# A nanobody against the Bacteroidales ryanodine receptor Ryr

Target sequence, from Ryr: MTKTKYEPHPVDTSDISLPAELTPLIDDMCRNVHEVWAATRIAQGWTYGARRDDAAKHHPCLVPYDDLTDEEREFDRNTSLETIKLILKLGFKINKG

Starting nanobody (VHH): DVQLVESGGGVVQPGGSLRLSCVASGYTVSTFDNGWYRQAPGKEREKVAHIERGGSTSYADSAKGRFTISRDESKNTVYLQMNSLRPEDTAAYYCRAWDTYEKESYWGQGTLVTVSS

The two are predicted to dock like this:
Amino acid sequence: MTKTKYEPHPVDTSDISLPAELTPLIDDMCRNVHEVWAATRIAQGWTYGARRDDAAKHHPCLVPYDDLTDEEREFDRNTSLETIKLILKLGFKINKG
Amino acid sequence: DVQLVESGGGVVQPGGSLRLSCVASGYTVSTFDNGWYRQAPGKEREKVAHIERGGSTSYADSAKGRFTISRDESKNTVYLQMNSLRPEDTAAYYCRAWDTYEKESYWGQGTLVTVSS
């Protein structure tokens, strides 16, 4: 009846183990996920601020990837892992060429 | 407005069990990663369990085999089942949600767990 009836169901990847040889790939993906996110925010006029402030367009993660805290890097890691595990769940193999 | 409200804490003897609940509003629990943290007096907060949007779970070494994180989409709730509790599990327990698009975390107020004989 309303727009709120949509209920997303992400694919269940709980049975997927990340092969150890893909760890360097995850590290590279995390960095690029951050860079793309940051570039988009900067293009929209956002700048660094110690606290998120939507009116001033400030975000604490608008720093170089290497300057992020471990807690801040968890966002990039969560995104990267979900994507890799989905690829594997769908039956694909990932090999370095 | 994202809100997380924990419950289920209490006093229990060593070897006992507790189930913590984290009722979410403002988002659907399967759309963010969720986790449980704890903080004992005088110590830093540590993550003890994590559930990914896709359902994969992970645990701190201190919790493996004893704690289970899960979620129930129909109740919009994240759980932490804690078994074989030890005195060192005594802490305030907090749930967390990661909003990866906004790079924002949301935290509950905490629920106190005391394990003592």
């Amino acid at each position: 009846m309303t727009k709120t009836k949509y209920e997303p169901h992400p694919v269940d990847t709980s049975d997927i183990s990340l092969p150890a040889e893909l760890t360097p790939l995850i590290d590279d993906m995390c960095r690029n996920v951050h860079e793309v996110w940051a570039a988009t925010r900067i293009a929209q006029g956002w700048t660094y601020g110690a606290r998120r402030d939507d009116a001033a367009k400030h975000h604490p993660c608008l720093v170089p990837y290497d300057d992020l805290t471990d807690e801040e890097r968890e966002f990039d890691r969560n995104t990267s892992l979900e994507t890799i595990k989905l690829i594997l769940k769908l039956g694909f193999k990932i090999n370095k060429g | 407005d994202v809100q997380l409200v924990e419950s289920g804490g209490g006093v229990v003897q060593p070897g006992g069990s507790l189930r913590l609940s984290c009722v979410a509003s403002g988002y659907t629990v399967s759309t963010f990663d969720n986790g449980w943290y704890r903080q004992a007096p005088g110590k830093e907060r540590e993550k003890v369990a994590h559930i990914e949007r896709g359902g994969s779970t992970s645990y701190a070494d201190s919790a493996k085999g004893r704690f289970t994180i899960s979620r129930d989409e129909s109740k919009n709730t994240v759980y932490l089942q804690m078994n074989s509790l030890r005195p060192e599990d005594t802490a305030a327990y907090y749930c967390r949600a990661w909003d990866t698009y906004e790079k924002e975390s949301y935290w509950g107020q905490g629920t106190l767990v005391t394990v003592s004989s």

The site includes a largely acidic helical stretch of the target, with E71, E72, E74, F75, D76, N78, T79, E82 and K85. Target helix residues H34, W37 and R41 and loop residues D12, S14, R52, H59, C61 and L68 complete it. All structures and outcomes here are computed rather than measured, and real binding may differ.

Numbering runs sequentially along each chain, without an antibody scheme. Each candidate is made from the best design so far, called the template, and compared with it. The first template is the starting nanobody, which has no reliable predicted position on the target.

## The CDR1 and CDR2 loops

What happens when S30W puts a large aromatic side chain into the binder's CDR1?

The candidate ranks worse, and the edit is dropped. Tryptophan offers much more surface to bury than serine, but neither version is placed on the target with confidence, so contacts cannot explain the result.

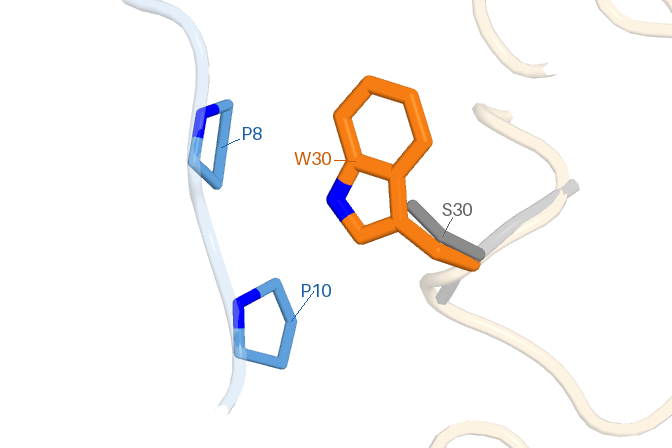
Binder edit S30W is shown with the old side chain in gray, the new one in orange, and target P8 and P10 in blue. Only one of the repeated predictions is pictured each time, with dashes for its possible hydrogen bonds; some don't hold up in repeat predictions, and the text doesn't count them.

How do G54E and S56T fare together in CDR2?

They rank worse, leaving the template unchanged. One edit replaces a flexible glycine with an acid, and the other adds a methyl branch to serine. The placement is still uncertain, and the effects of the two cannot be separated.

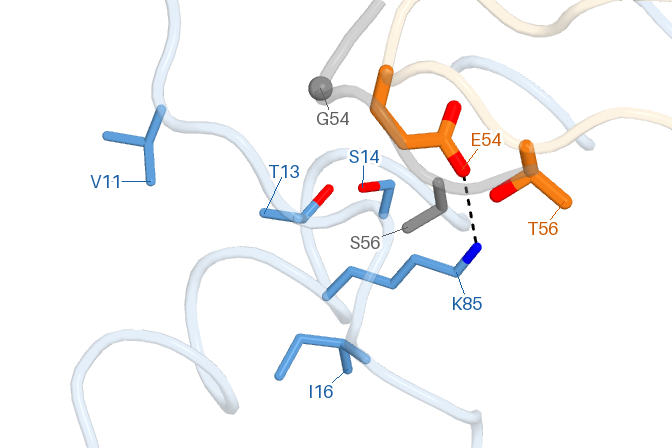
Binder edits G54E and S56T appear with target V11, T13, S14, I16 and K85.

What comes of R53Y, which trades a positive charge in CDR2 for an aromatic ring?

This candidate also ranks worse, so the binder keeps R53. Losing a positive charge could be unfavorable against an acidic site, but there is no dependable pose on which to check that inference.

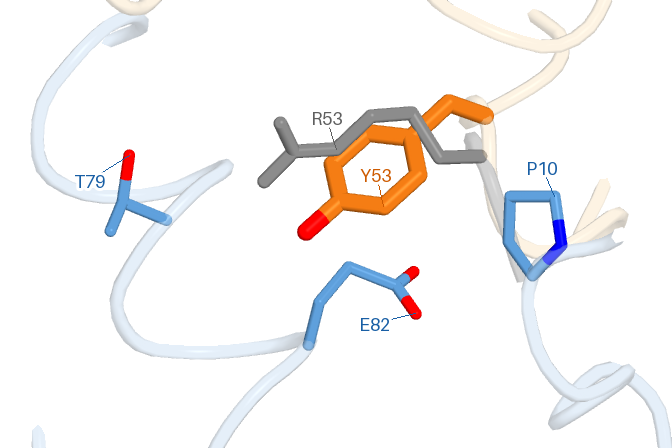
Binder edit R53Y is drawn with target P10, T79 and E82.

## CDR3 and the target helix

Where does T100D, which adds an acid to CDR3, leave the design?

It ranks better and becomes the template. The previously unsettled nanobody now has a confident pose, with its D100 resting against target F75 and N78 and hydrogen bonding to N78. A carboxylate is a good acceptor for an asparagine amide, which may help position the loop.

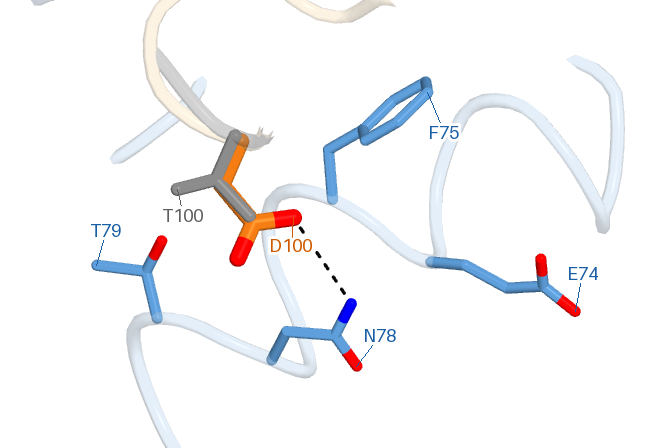
Binder edit T100D is shown with target E74, F75, N78 and T79.

What is the effect of W98M, also in CDR3?

The candidate ranks far better, and M98 is carried forward. The binder's tryptophan lies against target E74 and F75 and hydrogen bonds to E74, whereas methionine keeps only the F75 contact.

Elsewhere, binder K47 meets target E74, binder W107 meets target E71, and binder S56 hydrogen bonds to the backbone of target S14. Binder R53 stops pressing against target E82, and binder G54 loses its backbone hydrogen bonds with target T13 and S14. A slimmer, flexible side chain plausibly fits the phenylalanine ring while letting the framework settle against the helix.

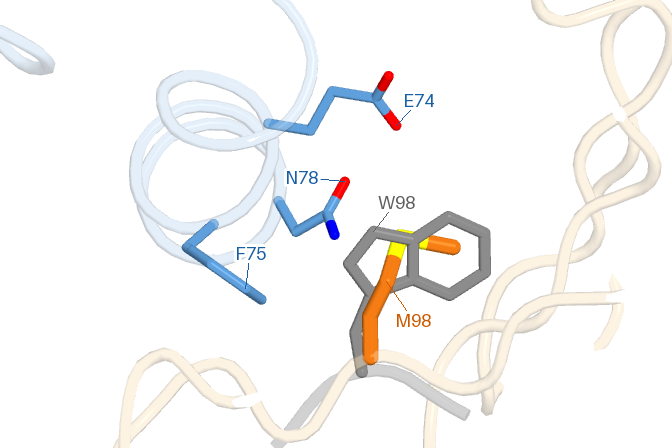
Binder edit W98M appears with target E74, F75 and N78.

How does the design respond when Y101A and E104D shorten two CDR3 side chains?

It ranks better, and both edits join the template. Binder Y101 leans on target T79, while alanine only grazes target W37 and R41. Binder E104 merely brushes target R52 and F75, while aspartate forms a salt bridge with R52. Binder K103 also gains a hydrogen bond to target H34, and binder D100 loses contact with T79. The new polar pairings may outweigh the lost packing, but neither edit can be credited alone.

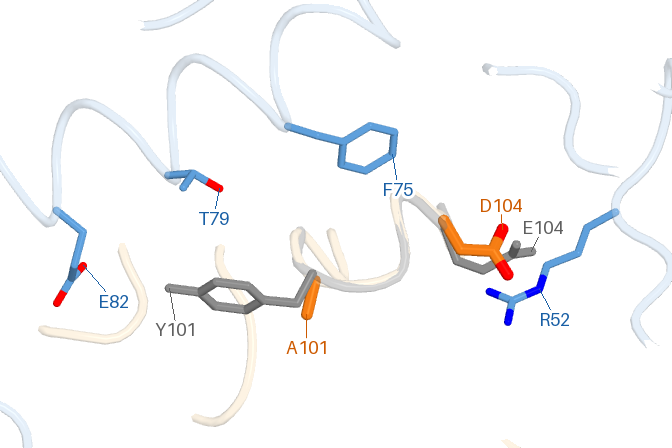
Binder edits Y101A and E104D are drawn with target R52, F75, T79 and E82.

## Around target F75 and N78

What follows when S30W is combined with D33P in CDR1?

The candidate ranks about the same, and the template stays. Binder S30 has no lasting contact, whereas tryptophan lies across target P8, H9 and P10. Proline at binder position 33 sits against target N78, which the aspartate hardly reaches.

Binder Y37 gains contact with target E71, and binder H50 meets target E74 and hydrogen bonds to N78. However, E74 loses its hydrogen bond from Y37 and its salt bridge with binder R96. These gains and losses may cancel.

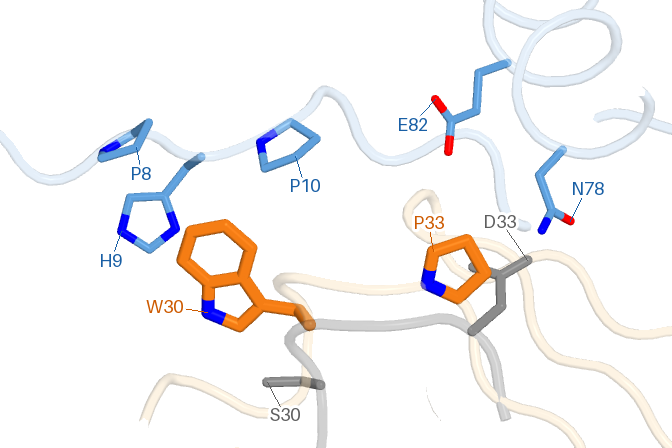
Binder edits S30W and D33P are shown with target P8, H9, P10, N78 and E82.

How does E52L, an exchange of acid for hydrocarbon in CDR2, compare?

It ranks worse and is set aside. Binder E52 forms a salt bridge with target K85, while leucine rests on target N78 and E82. Binder K47 loses its packing against target E74 and comes near the like charge of target R77.

Binder H50 gains the same contacts as in the previous candidate, and binder Y37 and R96 again lose their bonds to E74. Since that candidate holds level, the missing K85 bridge and the change at K47 are likelier causes.

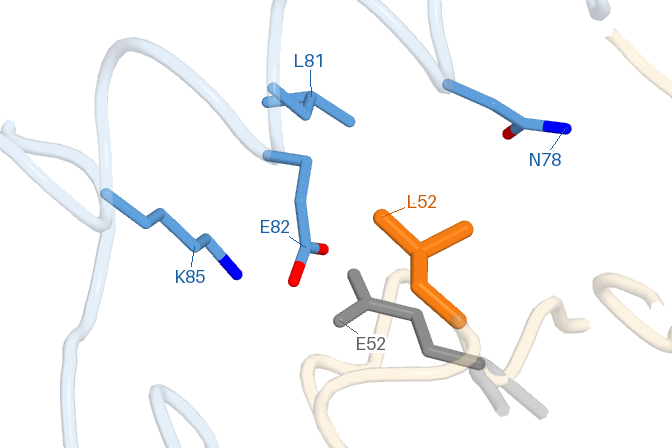
Binder edit E52L appears with target N78, L81, E82 and K85.

What does S105Q do toward the end of CDR3?

The candidate ranks far worse, so serine stays. Binder S105 only skims target F75, whereas glutamine lies against it, and binder D104 gains packing with target R52. These added contacts do not explain the drop, although the position may simply suit a small side chain.

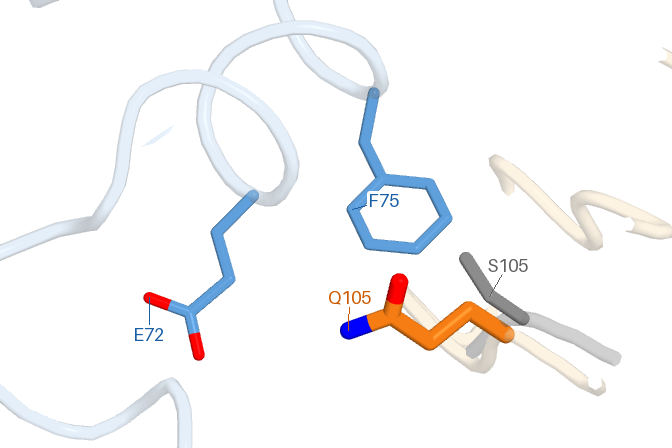
Binder edit S105Q is drawn with target E72 and F75.

How does the CDR1 edit D33P behave on its own?

It ranks level with the template and is not adopted. Proline again turns a faint contact with target N78 into a closer one, with the same changes at binder Y37, H50 and R96 as in the paired candidate. That rearrangement therefore follows from D33P, and the extra contacts of binder W30 appear to add little.

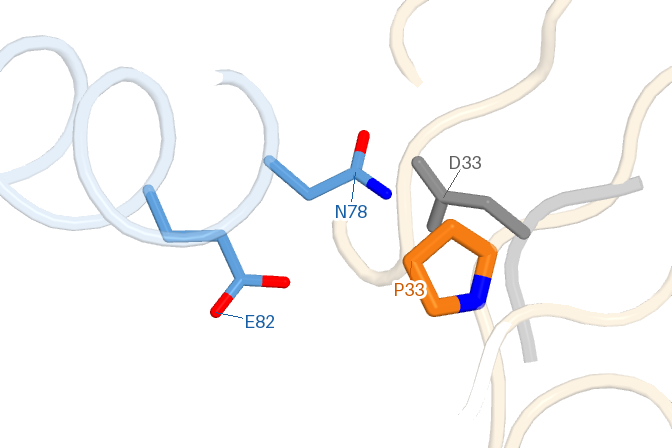
Binder edit D33P is shown with target N78 and E82.

What happens when M98Y returns an aromatic ring to this CDR3 position?

The design ranks far worse, and the template keeps M98. Methionine nestles against target F75, but with tyrosine the nanobody can no longer be placed reliably. Both tryptophan and tyrosine trail methionine, suggesting that bulky, rigid rings fit poorly here.

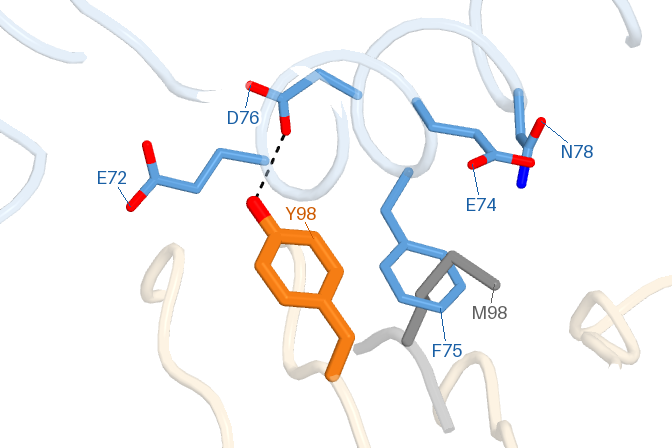
Binder edit M98Y appears with target E72, E74, F75, D76 and N78.

What results from D100N, which removes a CDR3 charge but keeps a similar shape?

The ranking is essentially unchanged, and D100 remains. Asparagine retains the contacts with target F75 and N78, including the hydrogen bond to N78, and binder D33 gains its own bond to N78. Shape and hydrogen bonding seem to matter more than charge at this position.

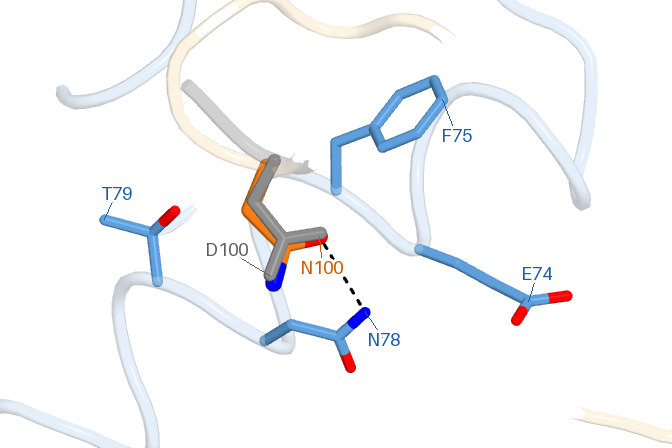
Binder edit D100N is drawn with target E74, F75, N78 and T79.

## The target's acidic patch and neighboring loops

How does R96H, at the base of CDR3, affect the design?

It ranks far worse and is discarded. Binder R96 lies along target E71, hydrogen bonds to its backbone and forms a salt bridge with target E74. Histidine, shorter and mostly neutral, makes no consistent contact.

Although binder M98 gains contact with E74, the framework loses the Y37 hydrogen bond and K47 packing there, along with the R45 salt bridge to E71. D33P loses the bridge between R96 and E74 without a net cost, so the wider loss of contacts probably matters more than that bridge alone.

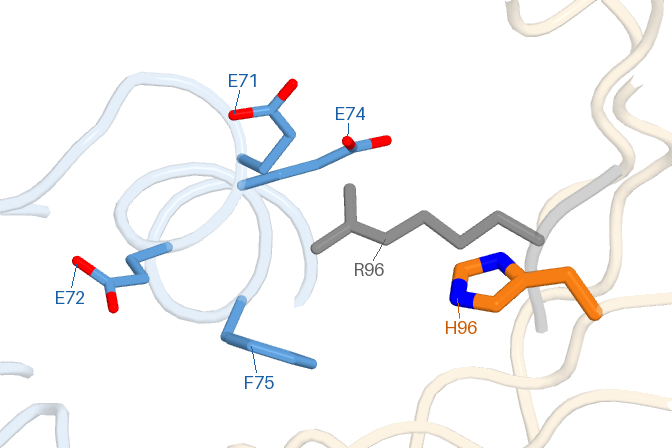
Binder edit R96H is shown with target E71, E72, E74 and F75.

What is the outcome when A101L and S105L place leucines in CDR3?

The pair ranks far worse, and neither is kept. Where alanine and serine make only glancing contacts, binder L101 has a backbone hydrogen bond to target W37 and binder L105 presses on target E71 and F75. Binder D33, R96 and M98 gain interactions too, but the framework contacts of Y37, R45 and K47 lost with R96H disappear again. Bulk at position 105 is a plausible cause given S105Q, though A101L may contribute.

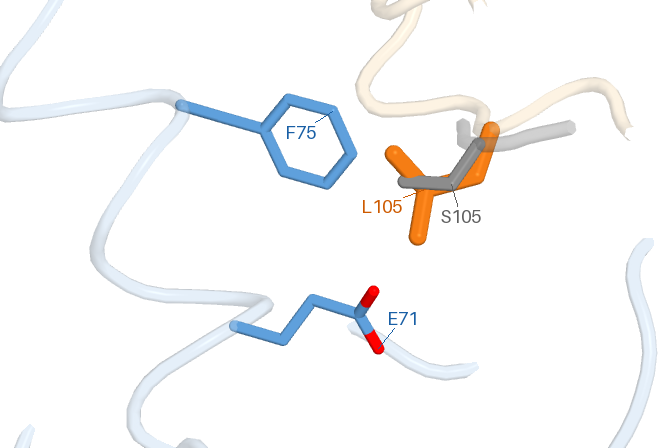
Binder edit S105L appears with target E71 and F75.

What happens when K103D reverses a charge in CDR3?

The candidate ranks far worse, so lysine is retained. Binder K103 lies against target W37, C61 and F75, hydrogen bonds to target H34, makes a backbone hydrogen bond to target H59 and forms a salt bridge with target D76. With aspartate, no trustworthy pose remains. A short acid would be expected to lose much of that packing and to repel D76.

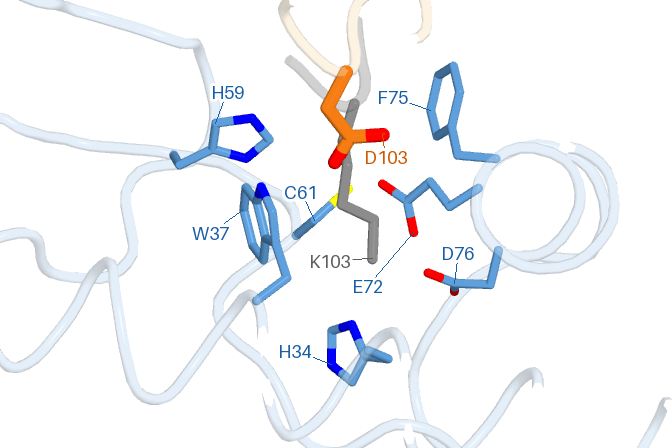
Binder edit K103D is laid onto the template's pose, with target H34, W37, H59, C61, E72, F75 and D76.

How do G54R in CDR2 and S105M in CDR3 fare as a pair?

They rank far worse, and the template stands. Binder G54 scarcely reaches target D12 and S14, while arginine contacts target P10, hydrogen bonds to the backbone of target V11 and forms a salt bridge with target E82. Methionine spreads over target E71, E72 and F75, where serine only grazes F75.

Binder D33 and M98 gain contacts, but binder R96 loses its hold on E71 and binder K47 its packing on target E74. Crowding at position 105 again fits the result, although the effect of G54R alone is unknown.

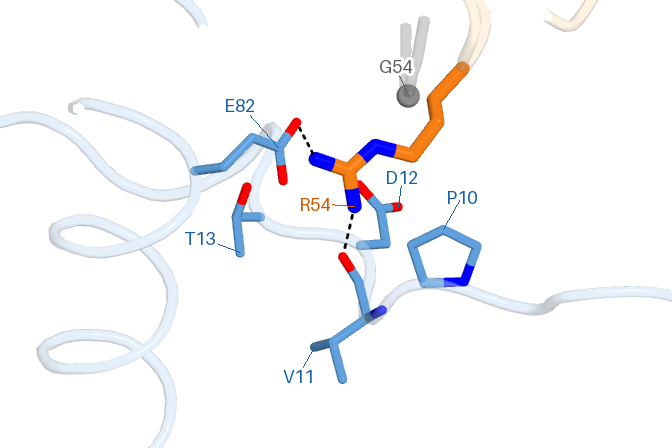
Binder edit G54R is drawn with target P10, V11, D12, T13 and E82.

## The whole interface

The best design carries W98M, T100D, Y101A and E104D. It ranks far better than the start and has a confidently predicted interface.

Its sequence is: DVQLVESGGGVVQPGGSLRLSCVASGYTVSTFDNGWYRQAPGKEREKVAHIERGGSTSYADSAKGRFTISRDESKNTVYLQMNSLRPEDTAAYYCRAMDDAEKDSYWGQGTLVTVSS

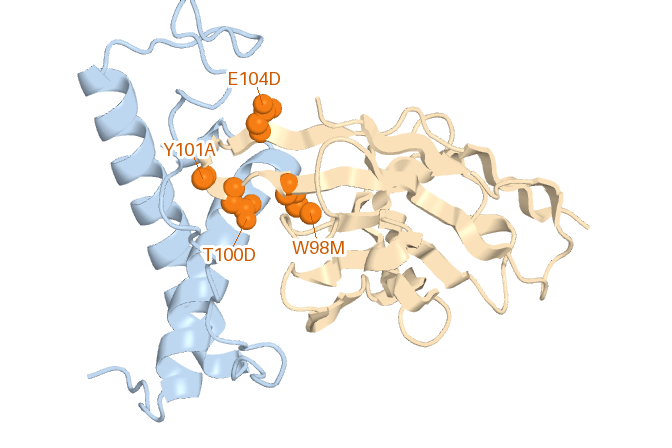
The final complex shows the target in pale blue and the binder in pale orange, with side chains that differ from the start as orange spheres.

The predictions favor an interface carried by CDR3. Long, positive side chains suit binder positions 96 and 103, with arginine reaching target E71 and E74, and lysine lying among aromatic rings while pairing with target D76. Position 98 favors flexible methionine against target F75, and position 100 accepts aspartate or asparagine for bonding to target N78. Binder A101 and D104 are favored as a pair, and both E102 and D104 form salt bridges with target R52.

In the binder's framework, Y37 and K47 engage target E74, while R45 and W107 engage target E71. In CDR2, acidic E52 complements target K85, basic R53 complements target E82, and S56 rests on target S14.

The predictions argue against aromatic rings at binder position 98, histidine at 96, an acid at 103 and leucine at 52. They also favor keeping position 105 small, since every candidate that enlarges it ranks far worse despite added contact with the target.